The binder covers one face of a small protein: several strands, the loops beside them, the edge of a helix and a glycine-rich tail. This target is the molybdopterin synthase sulfur carrier subunit from an unclassified Bacillota bacterium. All structures and binding effects here are computed, not measured.

Target sequence: MVKVKVKVVANICDLVAGGADQEISMPADSTLADLLQKLIADSGEKFRHRIFSEDSQESDVVRKDIRLLINGRDYIFVEGLDSLLEDGDRVSIMPLMGGG

Starting minibinder: SYSEEEAKAILKRFIAALYRFAGKGRPSEEEFEEIKELLKLMLEAGYSEEFIREYFEILKMLADDEEQKRRVEELEKEVLG

Co-folded model of the target and the binder:
């Protein structure tokens, strides 16, 4: 098992069970995708739709206005949704801000 | 005053610092000073106080503990008054 510190910030935290600041235990070799699915299972479809596009054919497409950080790095520069989680990792889920 | 390109560059520098804050949990005093100076530069470059306030809320939520939140609150007072 690995323990991951999860920060869900801004108004996204209103949609997540367990609140804005959580520590979640995941099986070894879990990915960022696995973590997101656990959060969705705990939180429900409103959270899923805030994070993932509602395109029914591409259920694993993250919305363009969402940033997912692993230890301060944008997940796209790691291994995307396939990024492996390690014990002590910090995952931040936040909205895009500042028009960039 | 700053050009549009200069304002965007300042914001980009701040976002990089914000990401480092999110990843560290306990930033150094030097890193807190960097965040303070970048937010002051953003105000000078024409970003609104409301926009800056939203980033302070993000910083407070990213803080690891009450000590870190208090340091962010002190920074907010220094930048916004």
């Amino acid at each position: 098992m690995v323990k991951v510190k999860v920060k869900v910030v801004a108004n996204i935290c209103d949609l997540v069970a367990g609140g804005a600041d959580q520590e979640i235990s995941m099986p070894a070799d879990s990915t960022l995708a696995d973590l997101l699915q656990k959060l969705i299972a705990d939180s429900g479809e409103k959270f899923r739709h805030r994070i993932f596009s509602e395109d029914s054919q591409e259920s694993d497409v993250v919305r363009k206005d969402i940033r997912l950080l692993i230890n301060g790095r944008d997940y796209i520069f790691v291994e995307g949704l396939d990024s492996l989680l390690e014990d002590g990792d910090r995952v931040s889920i936040m909205p895009l801000m500042g028009g960039g | 005053s700053y050009s549009e390109e200069e304002a965007k560059a300042i914001l980009k520098r701040f976002i990089a610092a914000l990401y480092r804050f999110a990843g560290k949990g306990r930033p150094s005093e030097e890193e807190f000073e960097e965040i303070k100076e970048l937010l002051k530069l953003m105000l000078e470059a024409g970003y609104s106080e409301e926009f800056i306030r939203e980033y302070f809320e993000i910083l407070k939520m990213l803080a690891d503990d009450e000590e870190q939140k208090r340091r962010v609150e002190e920074l907010e007072k220094e930048v916004l008054g």

At the start, the binder's third helix lies against the target's Val9, Ala10, Cys13, Met97 and Gly98, while its first helix reaches target Leu69. Each design applies one or more swaps to the best binder so far, the incumbent.

Problem. Can the Glu54Gln variant out-bind the starting design?

Solution. No, it is predicted to tie. Glu54 rests against target Met97, which glutamine only grazes. Removing the charge at this length seems to matter little.

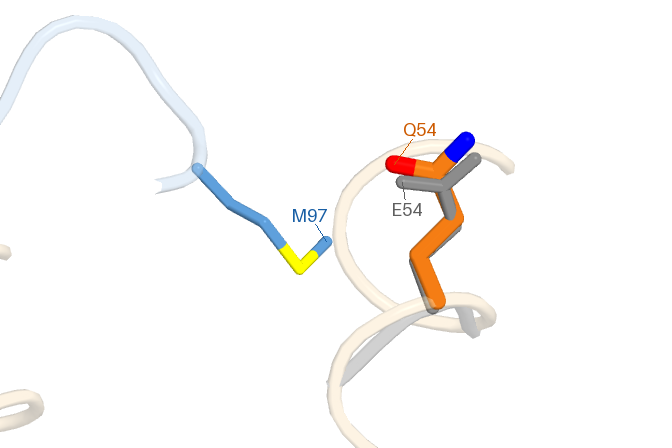
Glu54Gln beside target Met97, with the old side chain gray, the new one orange and the target blue. The close-ups each come from a single predicted structure, whose polar contacts are dashed; only those that persist from model to model count as bonds in the text.

Problem. True or false: Glu37Asn changes binding very little.

Solution. True, as modelled. Neither residue at this second-helix position keeps steady contact with the target, which probably explains the indifference.

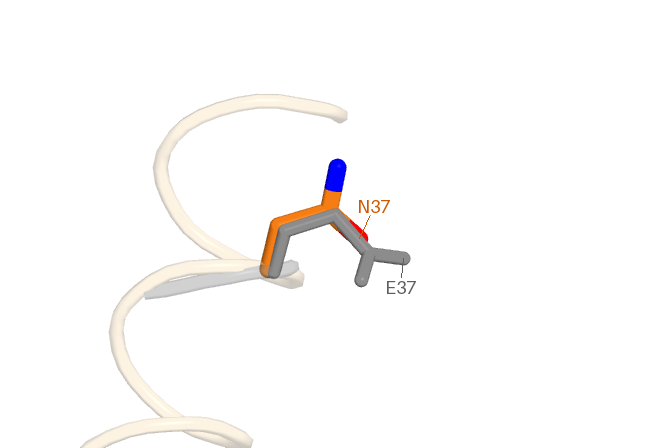
Glu37Asn, with no target residue close enough to draw.

Problem. True or false: Asp64Glu makes the binder weaker.

Solution. True, predicted binding becomes far weaker. From the loop after the third helix, Asp64 forms a salt bridge with target Arg90. Glutamate keeps the charge but loses the bridge, merely brushing target Lys7. Its extra methylene apparently misplaces the carboxylate.

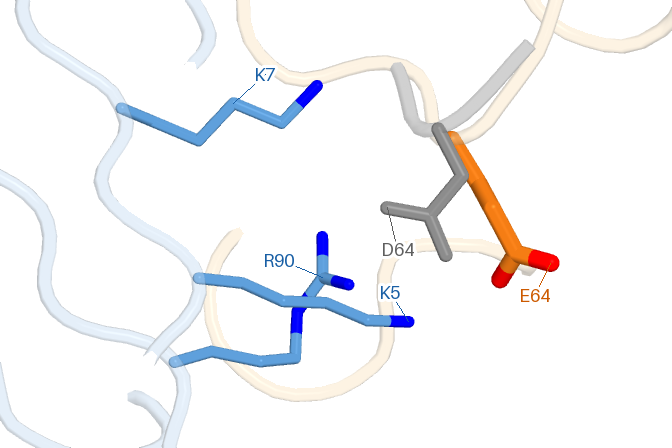
Asp64Glu with target Lys5, Lys7 and Arg90.

Problem. Do Ala7Lys, Glu54Asp and Tyr55Phe together weaken or strengthen binding?

Solution. They weaken it greatly in the prediction. In the third helix, the shorter Asp54 loses target Met97. Phe55 still lies against that methionine but lacks the hydroxyl for tyrosine's hydrogen bond to its backbone. Binder position 7 has no steady contact either way, and binder Ile15 gains one with Met97. The lost hydrogen bond is a plausible cause, but no swap is tested alone.

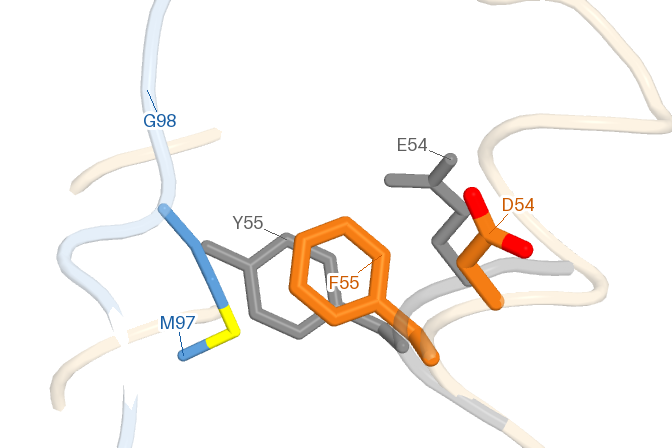
Tyr55Phe and Glu54Asp with target Met97 and Gly98.

Problem. Can the Lys24Glu variant out-bind the incumbent?

Solution. No, the two come out level in the model. An acid might be expected to suit target Arg90, but both side chains only skim it from the end of the first helix, and no salt bridge forms.

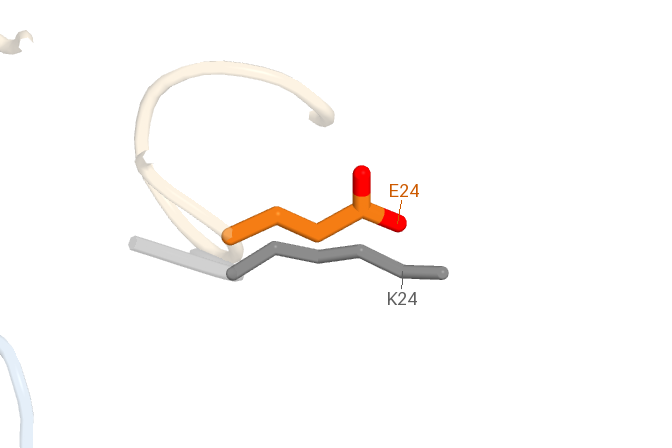
Lys24Glu, with no target residue close enough to draw.

Problem. True or false: Leu11Phe changes binding very little.

Solution. False; predicted binding improves. Leu11, in the first helix, hardly reaches target Gly98, whereas phenylalanine settles against Gly99. Glycines leave their backbone exposed, and a broad, flat ring probably covers it better. This design becomes the incumbent.

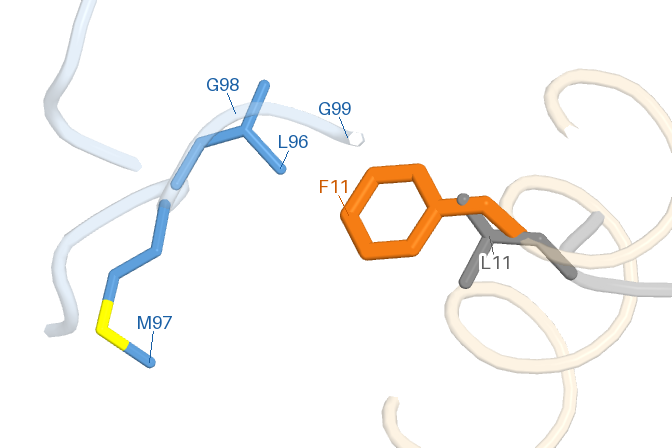
Leu11Phe with target Leu96, Met97, Gly98 and Gly99.

Problem. True or false: Ile58Val makes the binder weaker.

Solution. True, it is computed to be weaker. Ile58, in the third helix, presses on target Val9. Valine keeps that contact and adds target Met97, so the contacts do not explain the loss. With one carbon fewer, it may fill this hydrophobic space less snugly.

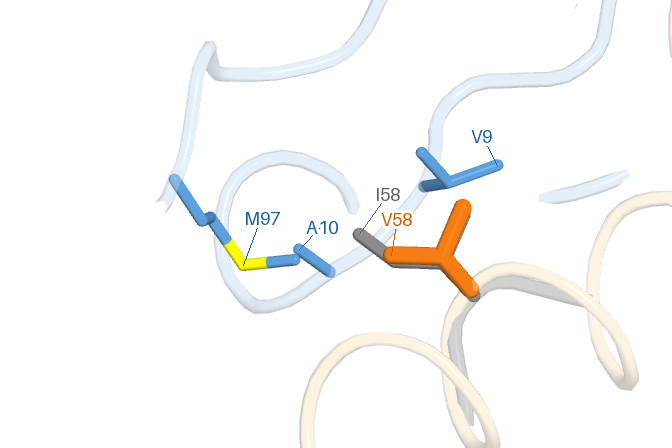
Ile58Val with target Val9, Ala10 and Met97.

Problem. Do Glu54Gln, Met61Gln and Leu62Phe together weaken or strengthen binding?

Solution. They strengthen predicted binding. Gln54 stays against target Met97. Gln61 keeps methionine's contact with target Val9 and its backbone hydrogen bond to Lys7, giving up Cys13 but adding a hydrogen bond to the backbone of Ala10. Phe62 retains leucine's contacts with target Val9 and Met94, spreads onto Lys7 and Ser92, and makes a backbone hydrogen bond to Lys7. Binder Leu18 also gains target Met94.

Glu54Gln tied earlier, so the other swaps are the likelier contributors, though their shares cannot be separated. All three are carried forward.

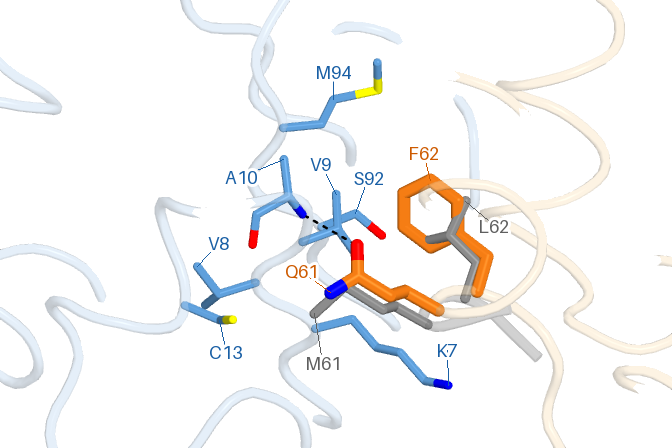
Leu62Phe and Met61Gln with target Lys7, Val9, Ala10, Cys13, Ser92 and Met94.

Problem. Can the Pro27Ala variant out-bind the incumbent?

Solution. Yes, it is predicted to. Neither residue holds a steady target contact, so the interface offers no direct explanation. Removing proline's constraint may let the loop between the first two helices settle differently. Ala27 joins the incumbent.

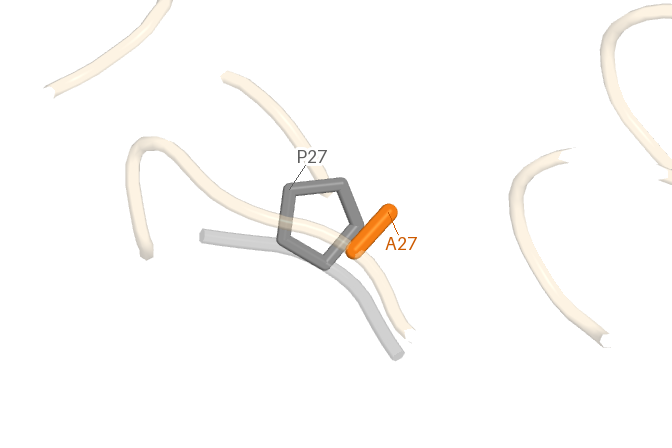
Pro27Ala, with no target residue close enough to draw.

Problem. True or false: Leu75Val changes binding very little.

Solution. True, according to the model. This fourth-helix position has no lasting target contact with either side chain, and the binder seems to tolerate the smaller one. Leu75 stays.

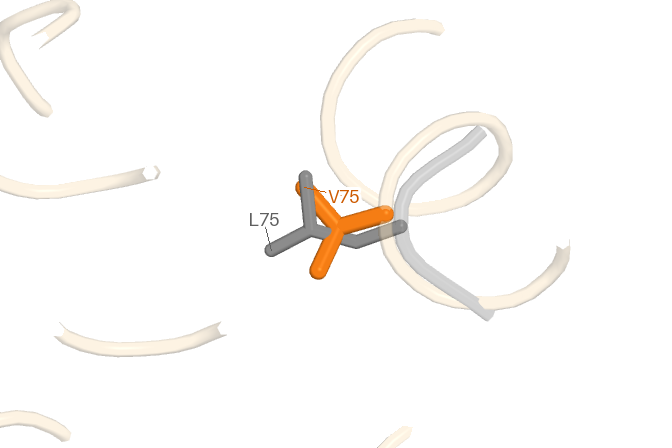
Leu75Val, with no target residue close enough to draw.

Problem. True or false: combining Gly23Ala, Gly25Ala and Ile58Leu makes the binder weaker.

Solution. True, it is predicted to be far weaker, and the model cannot place it reliably on the target. In the incumbent, Gly23 in the first helix lightly touches target Asn71, Gly72 and Arg90, and Gly25 in the next loop grazes Arg90. Ile58 sits against target Val9, Ala10 and Pro95. Added methyls could strain the turn, and leucine's different branching could spoil the fit, but this design cannot tell these apart.

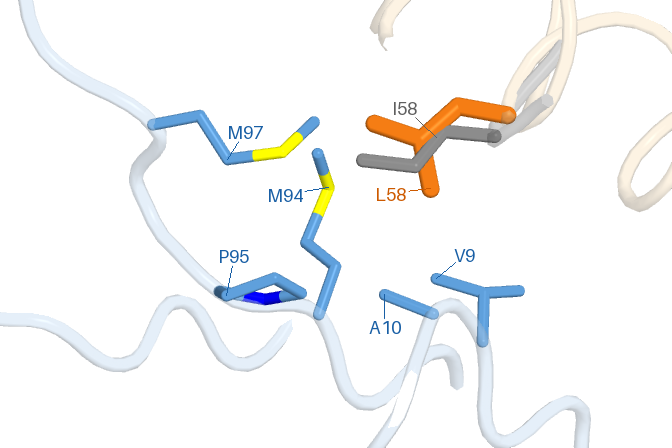
Ile58Leu with target Val9, Ala10, Met94, Pro95 and Met97.

Problem. Does Gly23Ala alone weaken or strengthen binding?

Solution. It weakens modelled binding. Alanine keeps the same faint contacts with target Asn71, Gly72 and Arg90, but binder Tyr19 loses target Met94, suggesting that the methyl nudges the first helix. The triple swap fared much worse, so its other changes probably did harm too.

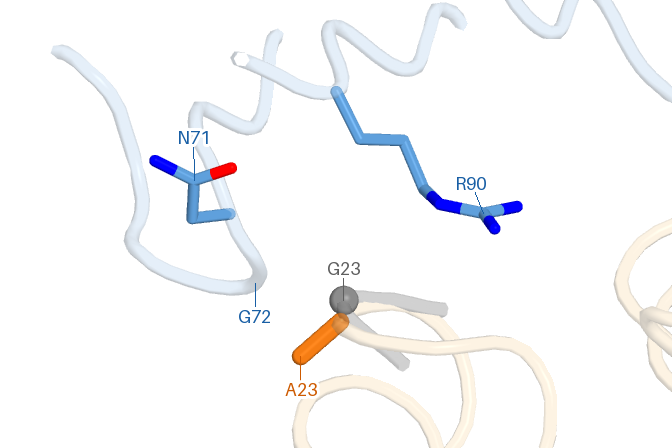
Gly23Ala with target Asn71, Gly72 and Arg90.

Problem. Can the Phe14Leu variant out-bind the incumbent?

Solution. No, it falls far short in the prediction, with no dependable bound arrangement. Phe14 has no steady target contact to lose. Its ring may instead brace the binder's core and hold the first helix in place.

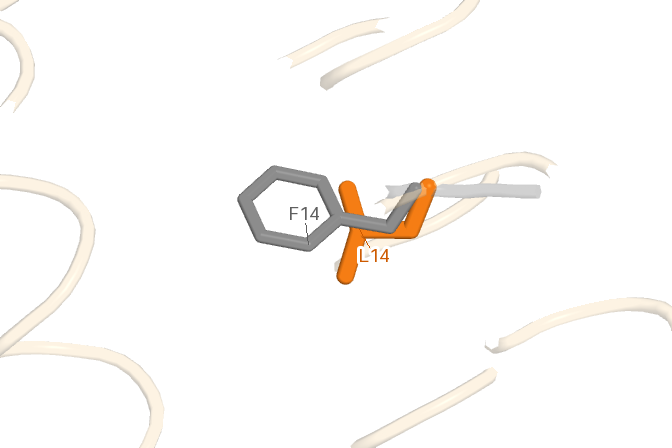
Phe14Leu laid onto the earlier design's pose, with no target residue close enough to draw.

Problem. True or false: Phe51Leu changes binding very little.

Solution. False; computed binding improves. Both residues lie against target Met97 and Gly98 from the third helix, so the contacts leave the gain unexplained. The smaller, more flexible leucine may fit more comfortably beside the tail. It enters the incumbent.

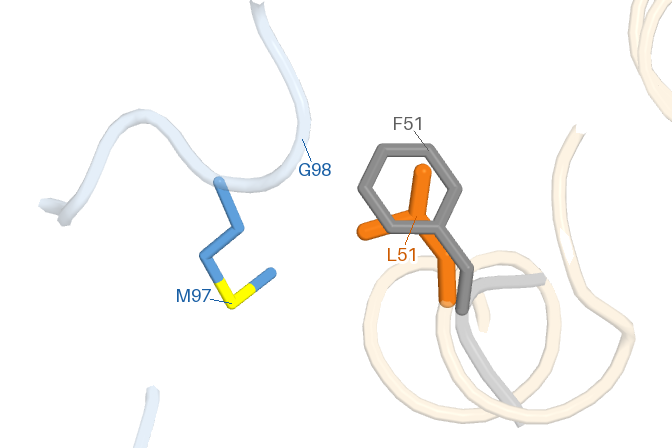
Phe51Leu with target Met97 and Gly98.

Problem. True or false: Gln61Phe makes the binder weaker.

Solution. True, it is expected to be far weaker. Gln61 touches target Val9 and hydrogen-bonds to the backbone of Ala10. Phenylalanine cannot make that bond and lies instead against target Lys7, Val8, Ala20 and Asp21. Binder Ile58 loses target Ala10 and Pro95, and binder Tyr19 loses target Met94. Since the earlier methionine also lacked the bond, the ring's bulk probably contributes by shifting the binder.

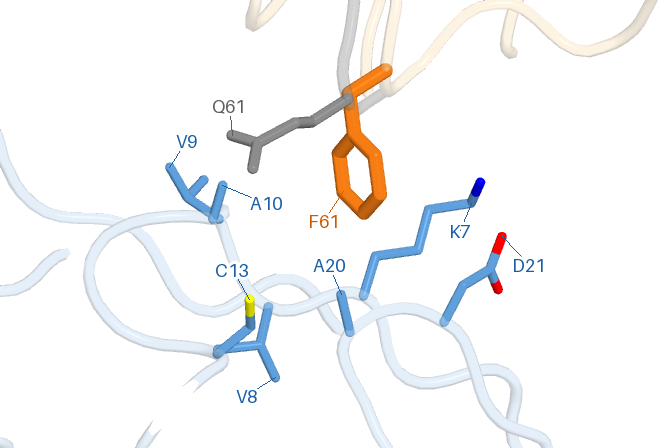
Gln61Phe with target Lys7, Val8, Val9, Ala10, Ala20 and Asp21.

Problem. Do Gln61Leu, Ala63Gly and Asp64Phe together weaken or strengthen binding?

Solution. They weaken predicted binding severely, leaving no trustworthy placement. Leucine cannot supply Gln61's hydrogen bond to target Ala10, and phenylalanine cannot replace Asp64's salt bridge to target Arg90. Glycine may also loosen the loop where Ala63 brushes target Lys7. Any of these could contribute.

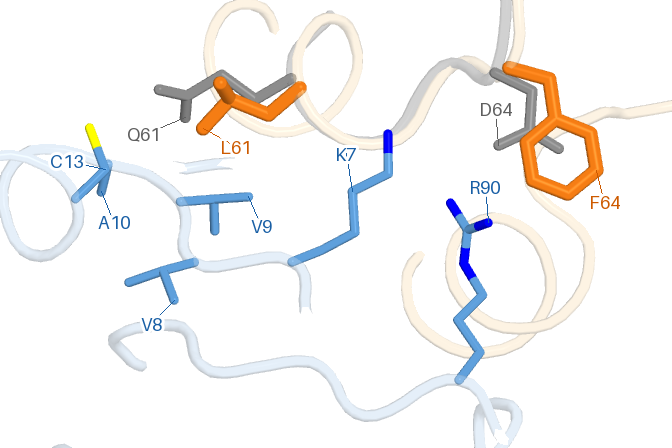
Gln61Leu and Asp64Phe laid onto the earlier design's pose, with target Lys7, Val9, Ala10 and Arg90.

The best design overall carries Leu11Phe, Pro27Ala, Phe51Leu, Glu54Gln, Met61Gln and Leu62Phe. It is predicted to bind far better than the start, with a confidently modelled interface.

Final sequence: SYSEEEAKAIFKRFIAALYRFAGKGRASEEEFEEIKELLKLMLEAGYSEELIRQYFEILKQFADDEEQKRRVEELEKEVLG

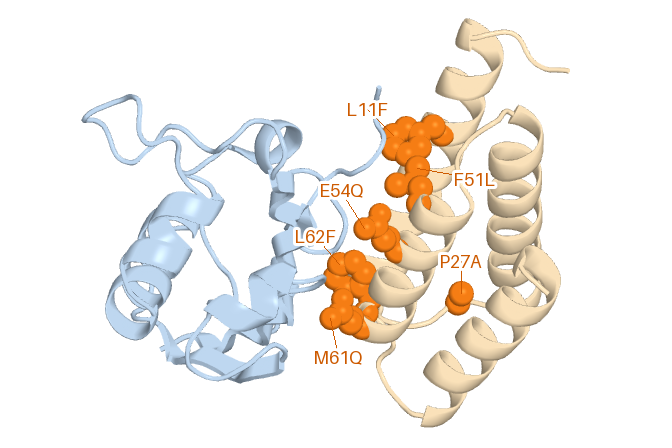
The final complex, with the target pale blue, the binder pale orange and side chains that differ from the start as orange spheres.

The predictions favor a binder that covers the target's tail with hydrophobic side chains: Phe11 against Leu96, Gly98 and Gly99, Ile15 against Leu96, and Leu51 against Met97 and Gly98. Around target Val9 and Met94, they favor isoleucine over valine at binder position 58, supported by Leu18, Tyr19 and the ring of Phe62.

Polar anchors border this patch. Binder Tyr55 and Gln61 hydrogen-bond to the target backbone at Met97 and Ala10, while binder Asp64 and the backbone of Ala22 hold target Arg90. Binder position 54 accepts glutamate or glutamine.

The predictions argue against lengthening the binder's Asp64, placing a ring at 61, adding a methyl at Gly23 or shrinking Phe14. They also favor alanine over proline at 27, so even positions without steady target contact can shape predicted binding.